Designing a minibinder against an Actinomycetes DUF2716 domain-containing protein

The binder covers a target surface made mostly of loops, where aromatic rings mingle with acidic side chains and exposed backbone. This surface belongs to a DUF2716 domain-containing protein from Actinomycetes, and the 70-residue minibinder lays two helices across it.

Target sequence: MIWRESDYESTWEPFDRQFAFAPNFYERTAPAIELPVGALVVDLSPIFAHEGPRFASGETAINAAALRSFIWLAEDEELLALDWQHQTYRYSPAEHVLQDASMFVPVFPNGDYYAHMPADLRWGTFGHPWQQTLTIWGDELVGTLGAELLTWLPRHPQSTV

Starting binder: SFAERVKLRYNEIIEKTKNFYKELEDMGFDLDSPKDKEKYEKYKKMIEDDFKSRLKRFIATVKLEAALDQ

A model of the two together, with the target as the first chain:
Amino acid sequence: MIWRESDYESTWEPFDRQFAFAPNFYERTAPAIELPVGALVVDLSPIFAHEGPRFASGETAINAAALRSFIWLAEDEELLALDWQHQTYRYSPAEHVLQDASMFVPVFPNGDYYAHMPADLRWGTFGHPWQQTLTIWGDELVGTLGAELLTWLPRHPQSTV
Amino acid sequence: SFAERVKLRYNEIIEKTKNFYKELEDMGFDLDSPKDKEKYEKYKKMIEDDFKSRLKRFIATVKLEAALDQ
């Protein structure tokens, strides 16, 4: 089993403590986290403008690009995969690709808040489905995944880099 | 299997939609108040529209994944 269940307290509690996670049902496009210094926010609205094959291709491209960067940065380390109001997981991105596994929690925020990071939260991604953004933090991830995504998606003005 | 993963993802869409309806009910709108009733119906429609859109996108993604498996 590549994707193993983890508990809310070992995943969401540290995340909430560091990023002040605060989903807002009344204003769903409002920010849901406090952005760290050096965060890149990527505007996903060009993908969300579609509901057919172009959406599916865009979502797939984001997840694949993220996995490539995760493998590079994590090496043998496991990542936490946070799915708001659902099961959270831990997984090795290298084993995920090697074993041709299916992602239980996507990076692309298709329908809820999703986050991926190592346990110490030093880098990661946070997807906001209603703002239609992907937040990337950690200098190395910004320089790999972030740089790649900016070749075909806009930088969001909320970025702190 | 592919079929089992598709079922799991579909069930997650259903569960998340149920959670959003629960959040709406937990807000305690007073449906005898015209302002509250209007807000309630607006949020209810947002949940319905989100579900419909997510379902369309889910179907598109499943079709793409099935094609790539060939």

All structures and outcomes here are computed predictions, not laboratory measurements. Each trial makes substitutions in the incumbent, the best binder so far, and is compared with it. Substitutions carry forward only when the variant becomes the incumbent.

1. What follows from L24->W, M27->I and R57->K? In helix 1, L24 touches target F25, and M27 touches F25 and Y26. In helix 2, R57 hydrogen-bonds to the target backbone at F48 and H50. The predicted effect is strongly negative, with no reliable placement of the binder. Lysine may not reproduce arginine's branched hydrogen bonding, though any of the three could be responsible.

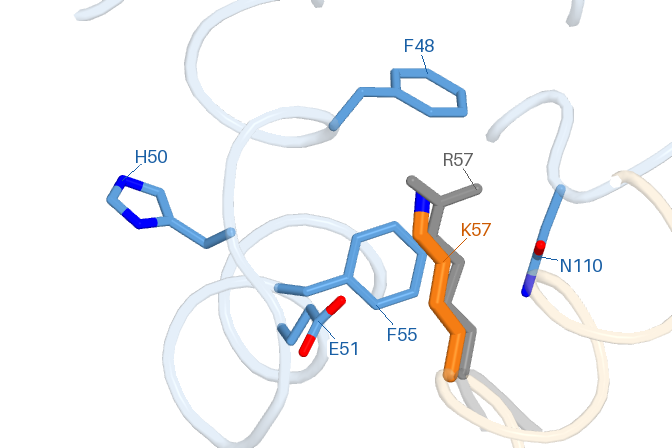
R57->K beside target F48, H50 and F55, with old side chains gray, new ones orange and target residues blue. Dashes in these pictures mark polar contacts in a single prediction; only those that persist from model to model count as bonds in the text.

2. How do E12->R, E23->L and T61->K fare? E12 lies against target H86 near acidic D83, E23 grazes F25, and T61 hydrogen-bonds to E59. They are predicted to diminish binding. R12 forms a salt bridge with target D83 and K61 bonds to T60, but binder D50 loses its hydrogen bond to target W130. Such losses may outweigh the improved charge pairing.

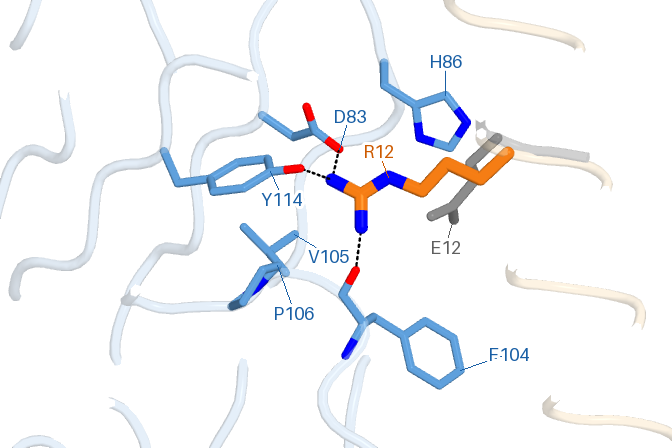
E12->R near target D83, H86 and F104.

3. What about F29->L, Y43->I and K56->R? Loop residue F29 brushes target Y26, while helix 2's Y43 rests on F25 and Y26, and K56 pairs with E51. Predicted binding diminishes sharply, and no dependable complex emerges. Isoleucine may cover the target's aromatic pair less well than tyrosine does.

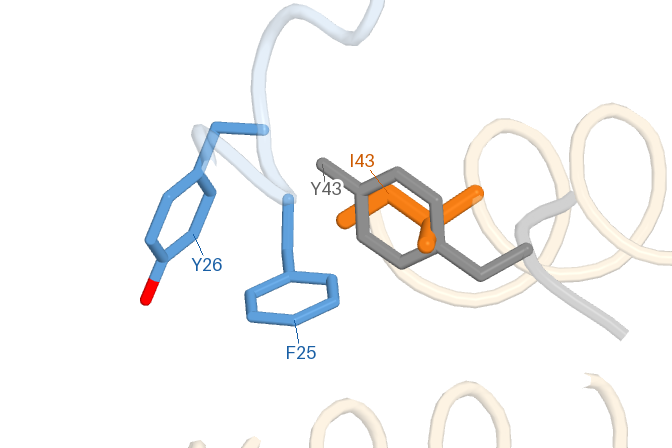
Y43->I beside target F25 and Y26.

4. What do K16->D and K42->E do? K16 in helix 1 forms salt bridges with target D83 and D112, whereas K42 has no consistent partner. The predicted effect is large and negative, leaving the binder's position uncertain. Losing those bridges may be costly while binder E12 also faces this acidic patch.

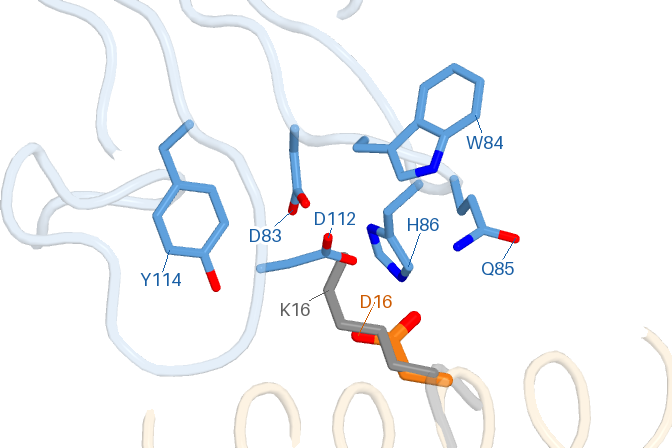
K16->D overlaid on the earlier pose, near target D83 and D112.

5. How does K16->D fare with F20->L and D50->N? K16 pairs with the target's acids, F20 leans on W130, and D50 bonds to R28 and W130. The combination is predicted to diminish binding greatly and yields no trustworthy pose. Removing salt bridges from both helices is a plausible cause.

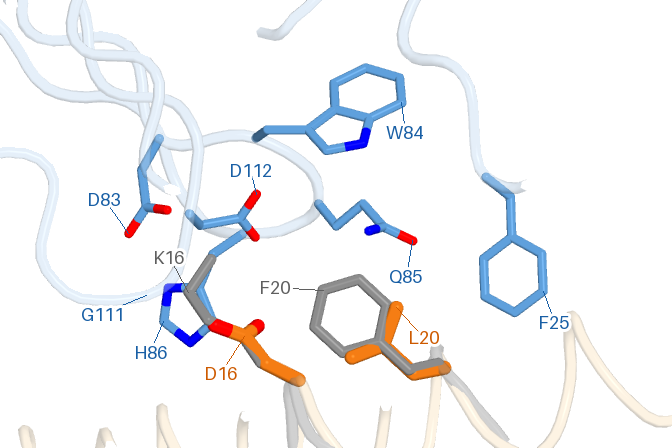
F20->L and K16->D overlaid on the earlier pose, near target F25, D83 and D112.

6. What happens with E12->Y and K16->Y, where E12 touches target H86 and K16 bridges D83 and D112? The pair is predicted to boost binding, and this variant becomes the incumbent. Both rings meet target H86, and Y16 also lies against W84 and hydrogen-bonds to D112. Aromatic packing and relief of repulsion near D83 probably help.

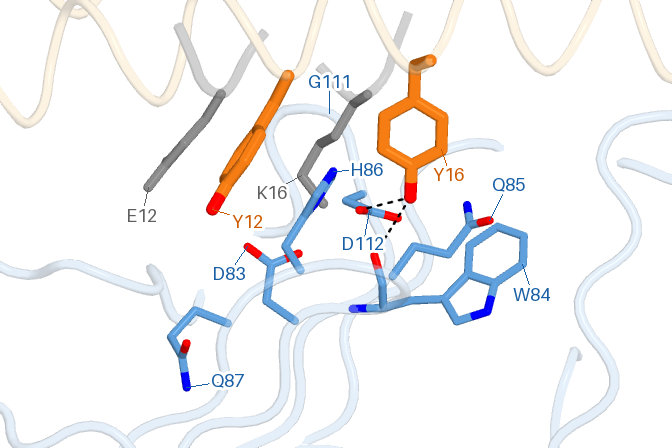
K16->Y and E12->Y beside target W84, H86 and D112.

7. What comes of E15->Q and E23->I in helix 1? E15 hydrogen-bonds to target H86, and E23 skims Y26. The predicted effect is strongly negative, without a credible docking. These sparse contacts do not explain so large a change.

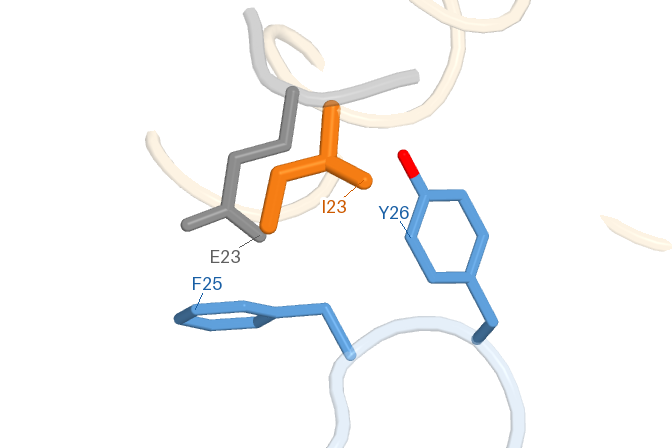
E23->I near target F25 and Y26.

8. How do E15->R, M46->F and R54->M perform? E15 bonds to target H86, while on helix 2, M46 nestles against F25, Y26 and R28, and R54 bonds to the G111 backbone. Modelled binding diminishes steeply, and the pose is unresolved. Methionine's side chain cannot replace R54's hydrogen bond, which may contribute.

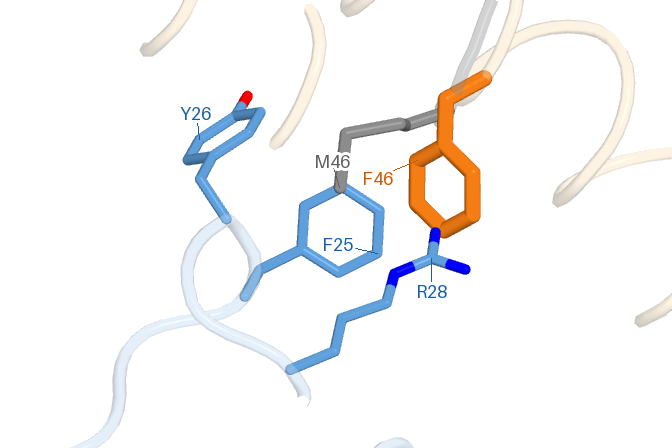
M46->F overlaid on the earlier pose, beside target F25, Y26 and R28.

9. What results from Y16->D, F20->L and D50->Y? Y16 contacts target W84, H86 and D112, while F20 and D50 both reach F25 and W130. They are predicted to boost binding greatly, giving a new incumbent. Y50 lies against target F25 and W130 and bonds to the G111 backbone. L20 touches F25, and D16 bonds to H86 despite nearby D112. The new ring plausibly suits this aromatic patch, but is not isolated: trial 5 shares binder D16 and L20, yet differs at both 12 and 50.

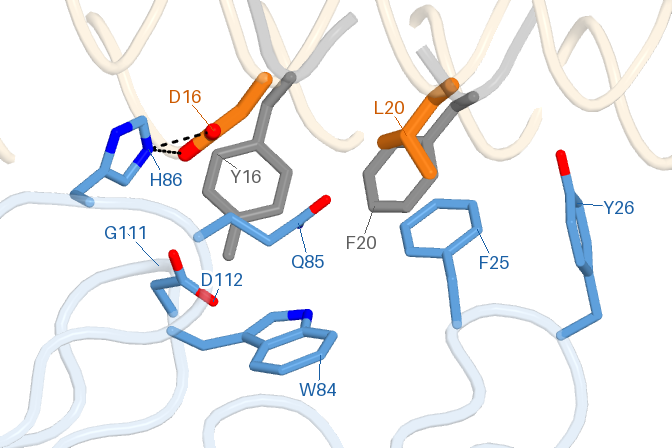
Y16->D and F20->L near target F25, H86 and D112.

10. What about R5->Y, Y12->T and R57->I? R5 covers target S102 through F104, Y12 meets H86, and R57 grips the F48 and H50 backbone. A large negative effect is predicted. Y5 and T12 retain some packing, but I57 touches only target F55. Isoleucine cannot supply arginine's hydrogen bonds, a likely cost.

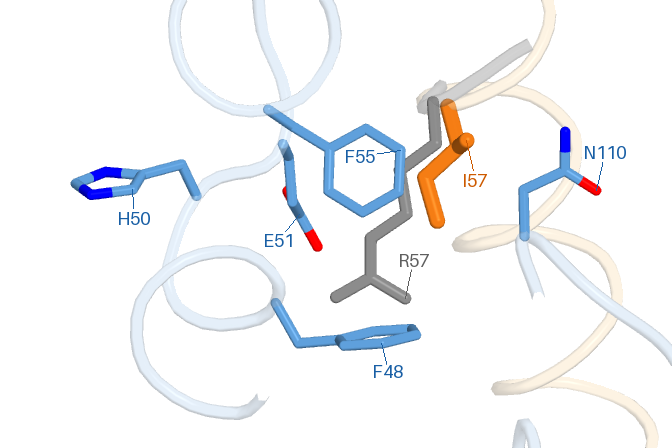
R57->I beside target F48, H50 and F55.

11. Where do F2->S, R9->D and M46->V lead? F2's backbone bonds to target S102, and M46 touches F25, Y26 and R28. R9, in helix 1, pairs with target D83 and bonds to Y114 and the F104 backbone. The set is predicted to diminish binding severely, with no settled pose. Aspartate at 9 could repel D83.

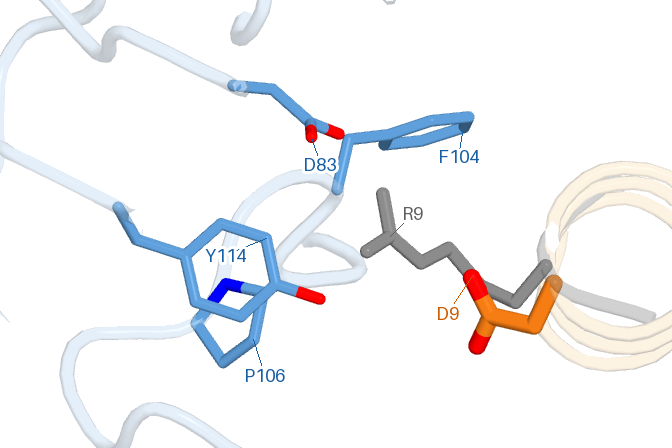
R9->D overlaid on the earlier pose, near target D83, F104 and Y114.

12. What do L24->W and R54->E bring? L24 only brushes target Y26, while R54 bonds to the G111 backbone. The predicted effect is heavily negative. The binder docks differently, with W24 grazing target P53 and E54 lacking a lasting partner. Glutamate cannot donate arginine's hydrogen bond, perhaps releasing helix 2, though tryptophan's bulk may also matter.

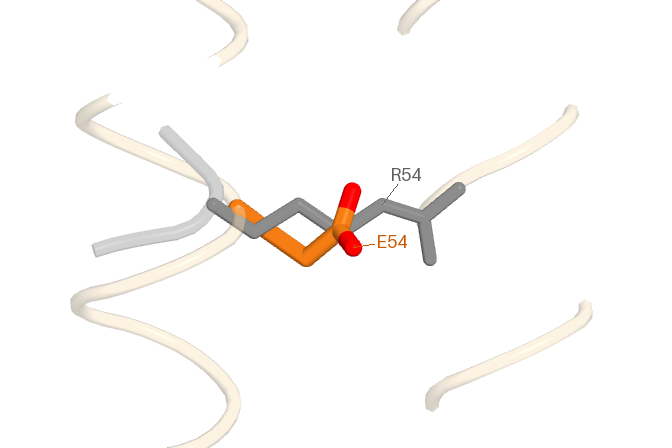
R54->E, with the old binder overlaid on the new pose.

13. How do S1->G, L8->Q and E15->N compare? Terminal S1 skims target S102, L8 rests on F104, and E15 on H86. The predicted effect is roughly neutral, so the incumbent stays. Q8 hydrogen-bonds to target Y89 while N15 disengages, so gains and losses may cancel.

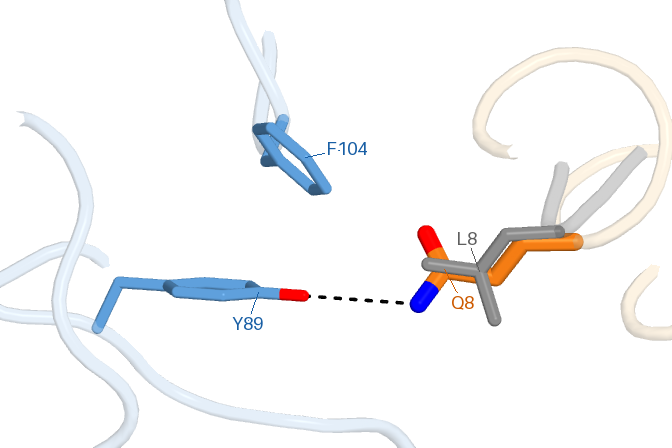
L8->Q near target Y89 and F104.

14. What follows S1->T, R9->V and L68->A? S1 and L68 lightly touch target S102 and T60 respectively, while R9 engages D83, F104 and Y114. Computed binding diminishes greatly, and placement becomes unreliable. Valine lacks arginine's reach and charge, making position 9 the likeliest cause.

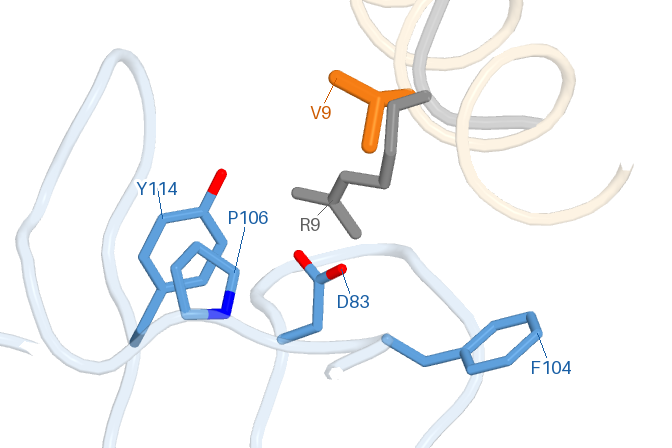
R9->V overlaid on the earlier pose, near target D83, F104 and Y114.

15. What happens with Y12->F and L64->R? Y12 leans on target H86, and L64, late in helix 2, on A56. The predicted effect is strongly negative, with no convincing complex. A long charged side chain may suit the small nonpolar A56 poorly, or tyrosine's hydroxyl may matter.

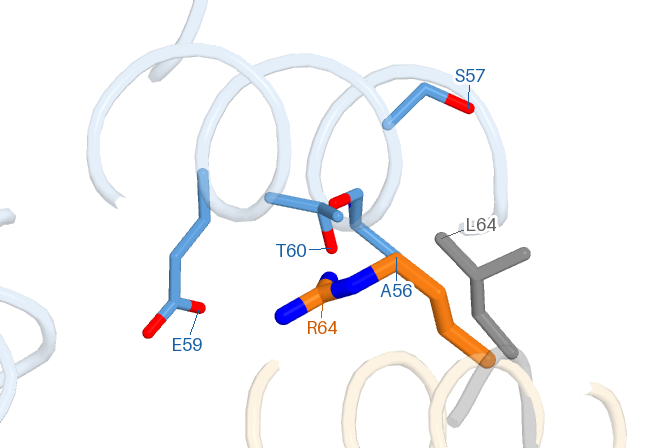
L64->R overlaid on the earlier pose, near target A56 and T60.

16. How do R5->M, N19->S and D69->R fare? R5 lies along target S102 through F104, N19 grazes Q85, and D69, near the binder's end, has no regular partner. The predicted effect is positive, and all three enter the incumbent. M5 keeps touching target S102 and F104, while S19 stays clear. R69 forms a salt bridge with target D100 and bonds to S102 and the D100 and A101 backbone. This added attachment may explain the gain.

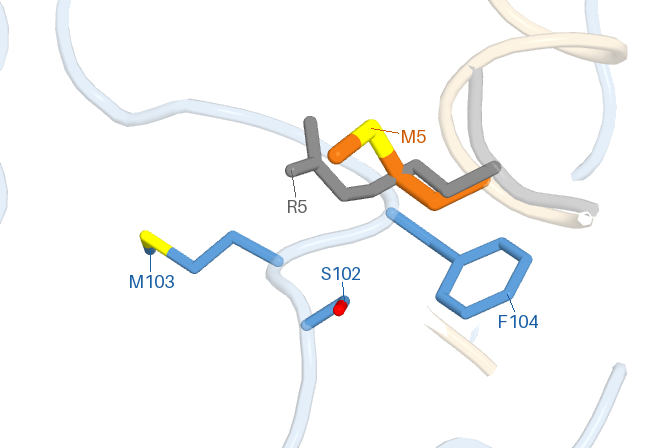
R5->M beside target S102, M103 and F104.

17. What comes of R9->I and R57->Y? R9 pairs with target D83 amid F104, P106 and Y114, and R57 holds the F48 and H50 backbone. The pair is predicted to diminish binding drastically, leaving no clear pose. Each helix probably loses a polar anchor.

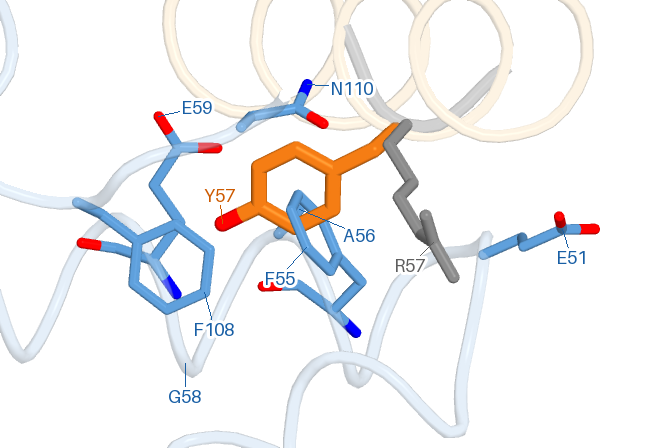
R57->Y overlaid on the earlier pose, near target E51, F55 and N110.

18. What about F2->N, L20->W and S53->R? F2's backbone bonds to target S102, L20 touches W130, and S53 hydrogen-bonds to E51. Predicted binding diminishes. N2 adds a bond to target S102, W20 spans F25, R28 and W130, and R53 merely rests against E51. Binder R54 loses its hydrogen bonds to target N110, suggesting that added bulk disturbs helix 2.

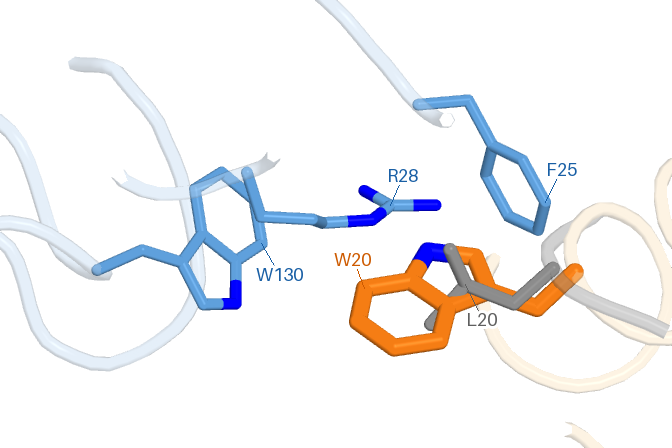
L20->W beside target F25, R28 and W130.

19. What do R9->W, Y50->S and L64->I do? R9 pairs with target D83, Y50 covers G111 and W130, and L64 meets A56. The predicted effect is large and negative, and the binder cannot be placed reliably. Losing both a salt bridge and an aromatic contact is a plausible reason.

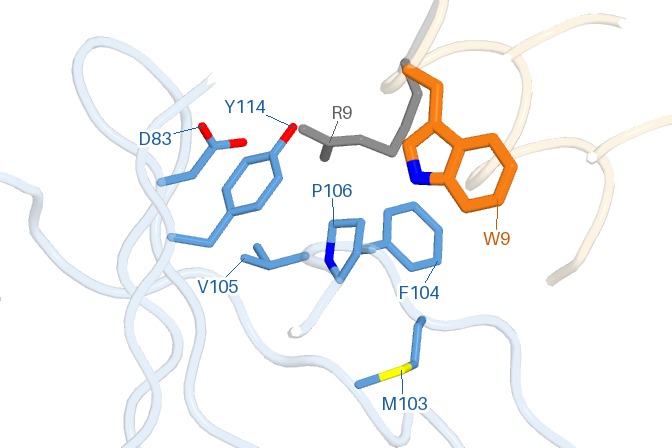
R9->W overlaid on the earlier pose, near target D83, F104 and Y114.

The best design overall comes from trial 16 and is predicted to bind far better than the start. It carries R5->M, E12->Y, K16->D, N19->S, F20->L, D50->Y and D69->R.

Final binder: SFAEMVKLRYNYIIEDTKSLYKELEDMGFDLDSPKDKEKYEKYKKMIEDYFKSRLKRFIATVKLEAALRQ

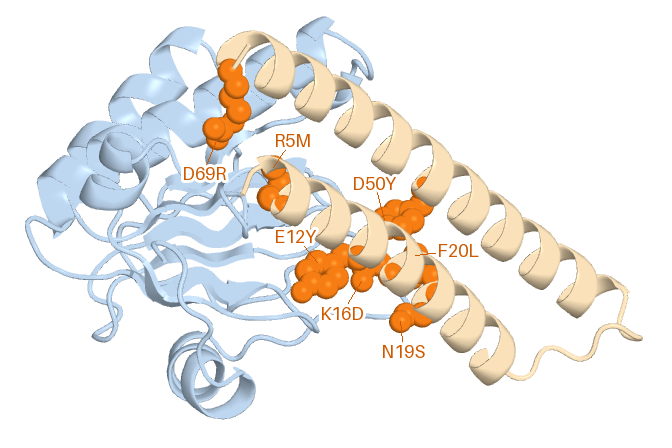
The final complex, with the target pale blue, the binder pale orange and side chains that differ from the start as orange spheres.

The predictions favor arginine at binder positions 9, 54, 57 and 69, where it reaches the backbone of target loops and, from 9 and 69, the acids D83 and D100. They also favor tyrosine at 12 against target H86 and at 50 against G111 and W130. Moderately sized nonpolar side chains complete the modelled fit: M5 and L8 on target F104, L20 and M46 on W130, and L64 on A56.

The predictions disfavor variants that replace binder R9, R54 or R57, place tryptophan at 20 or 24, or put arginine at 64, and extra contacts alone do not ensure a gain. Because the substitutions come in groups, each position's preference remains an inference.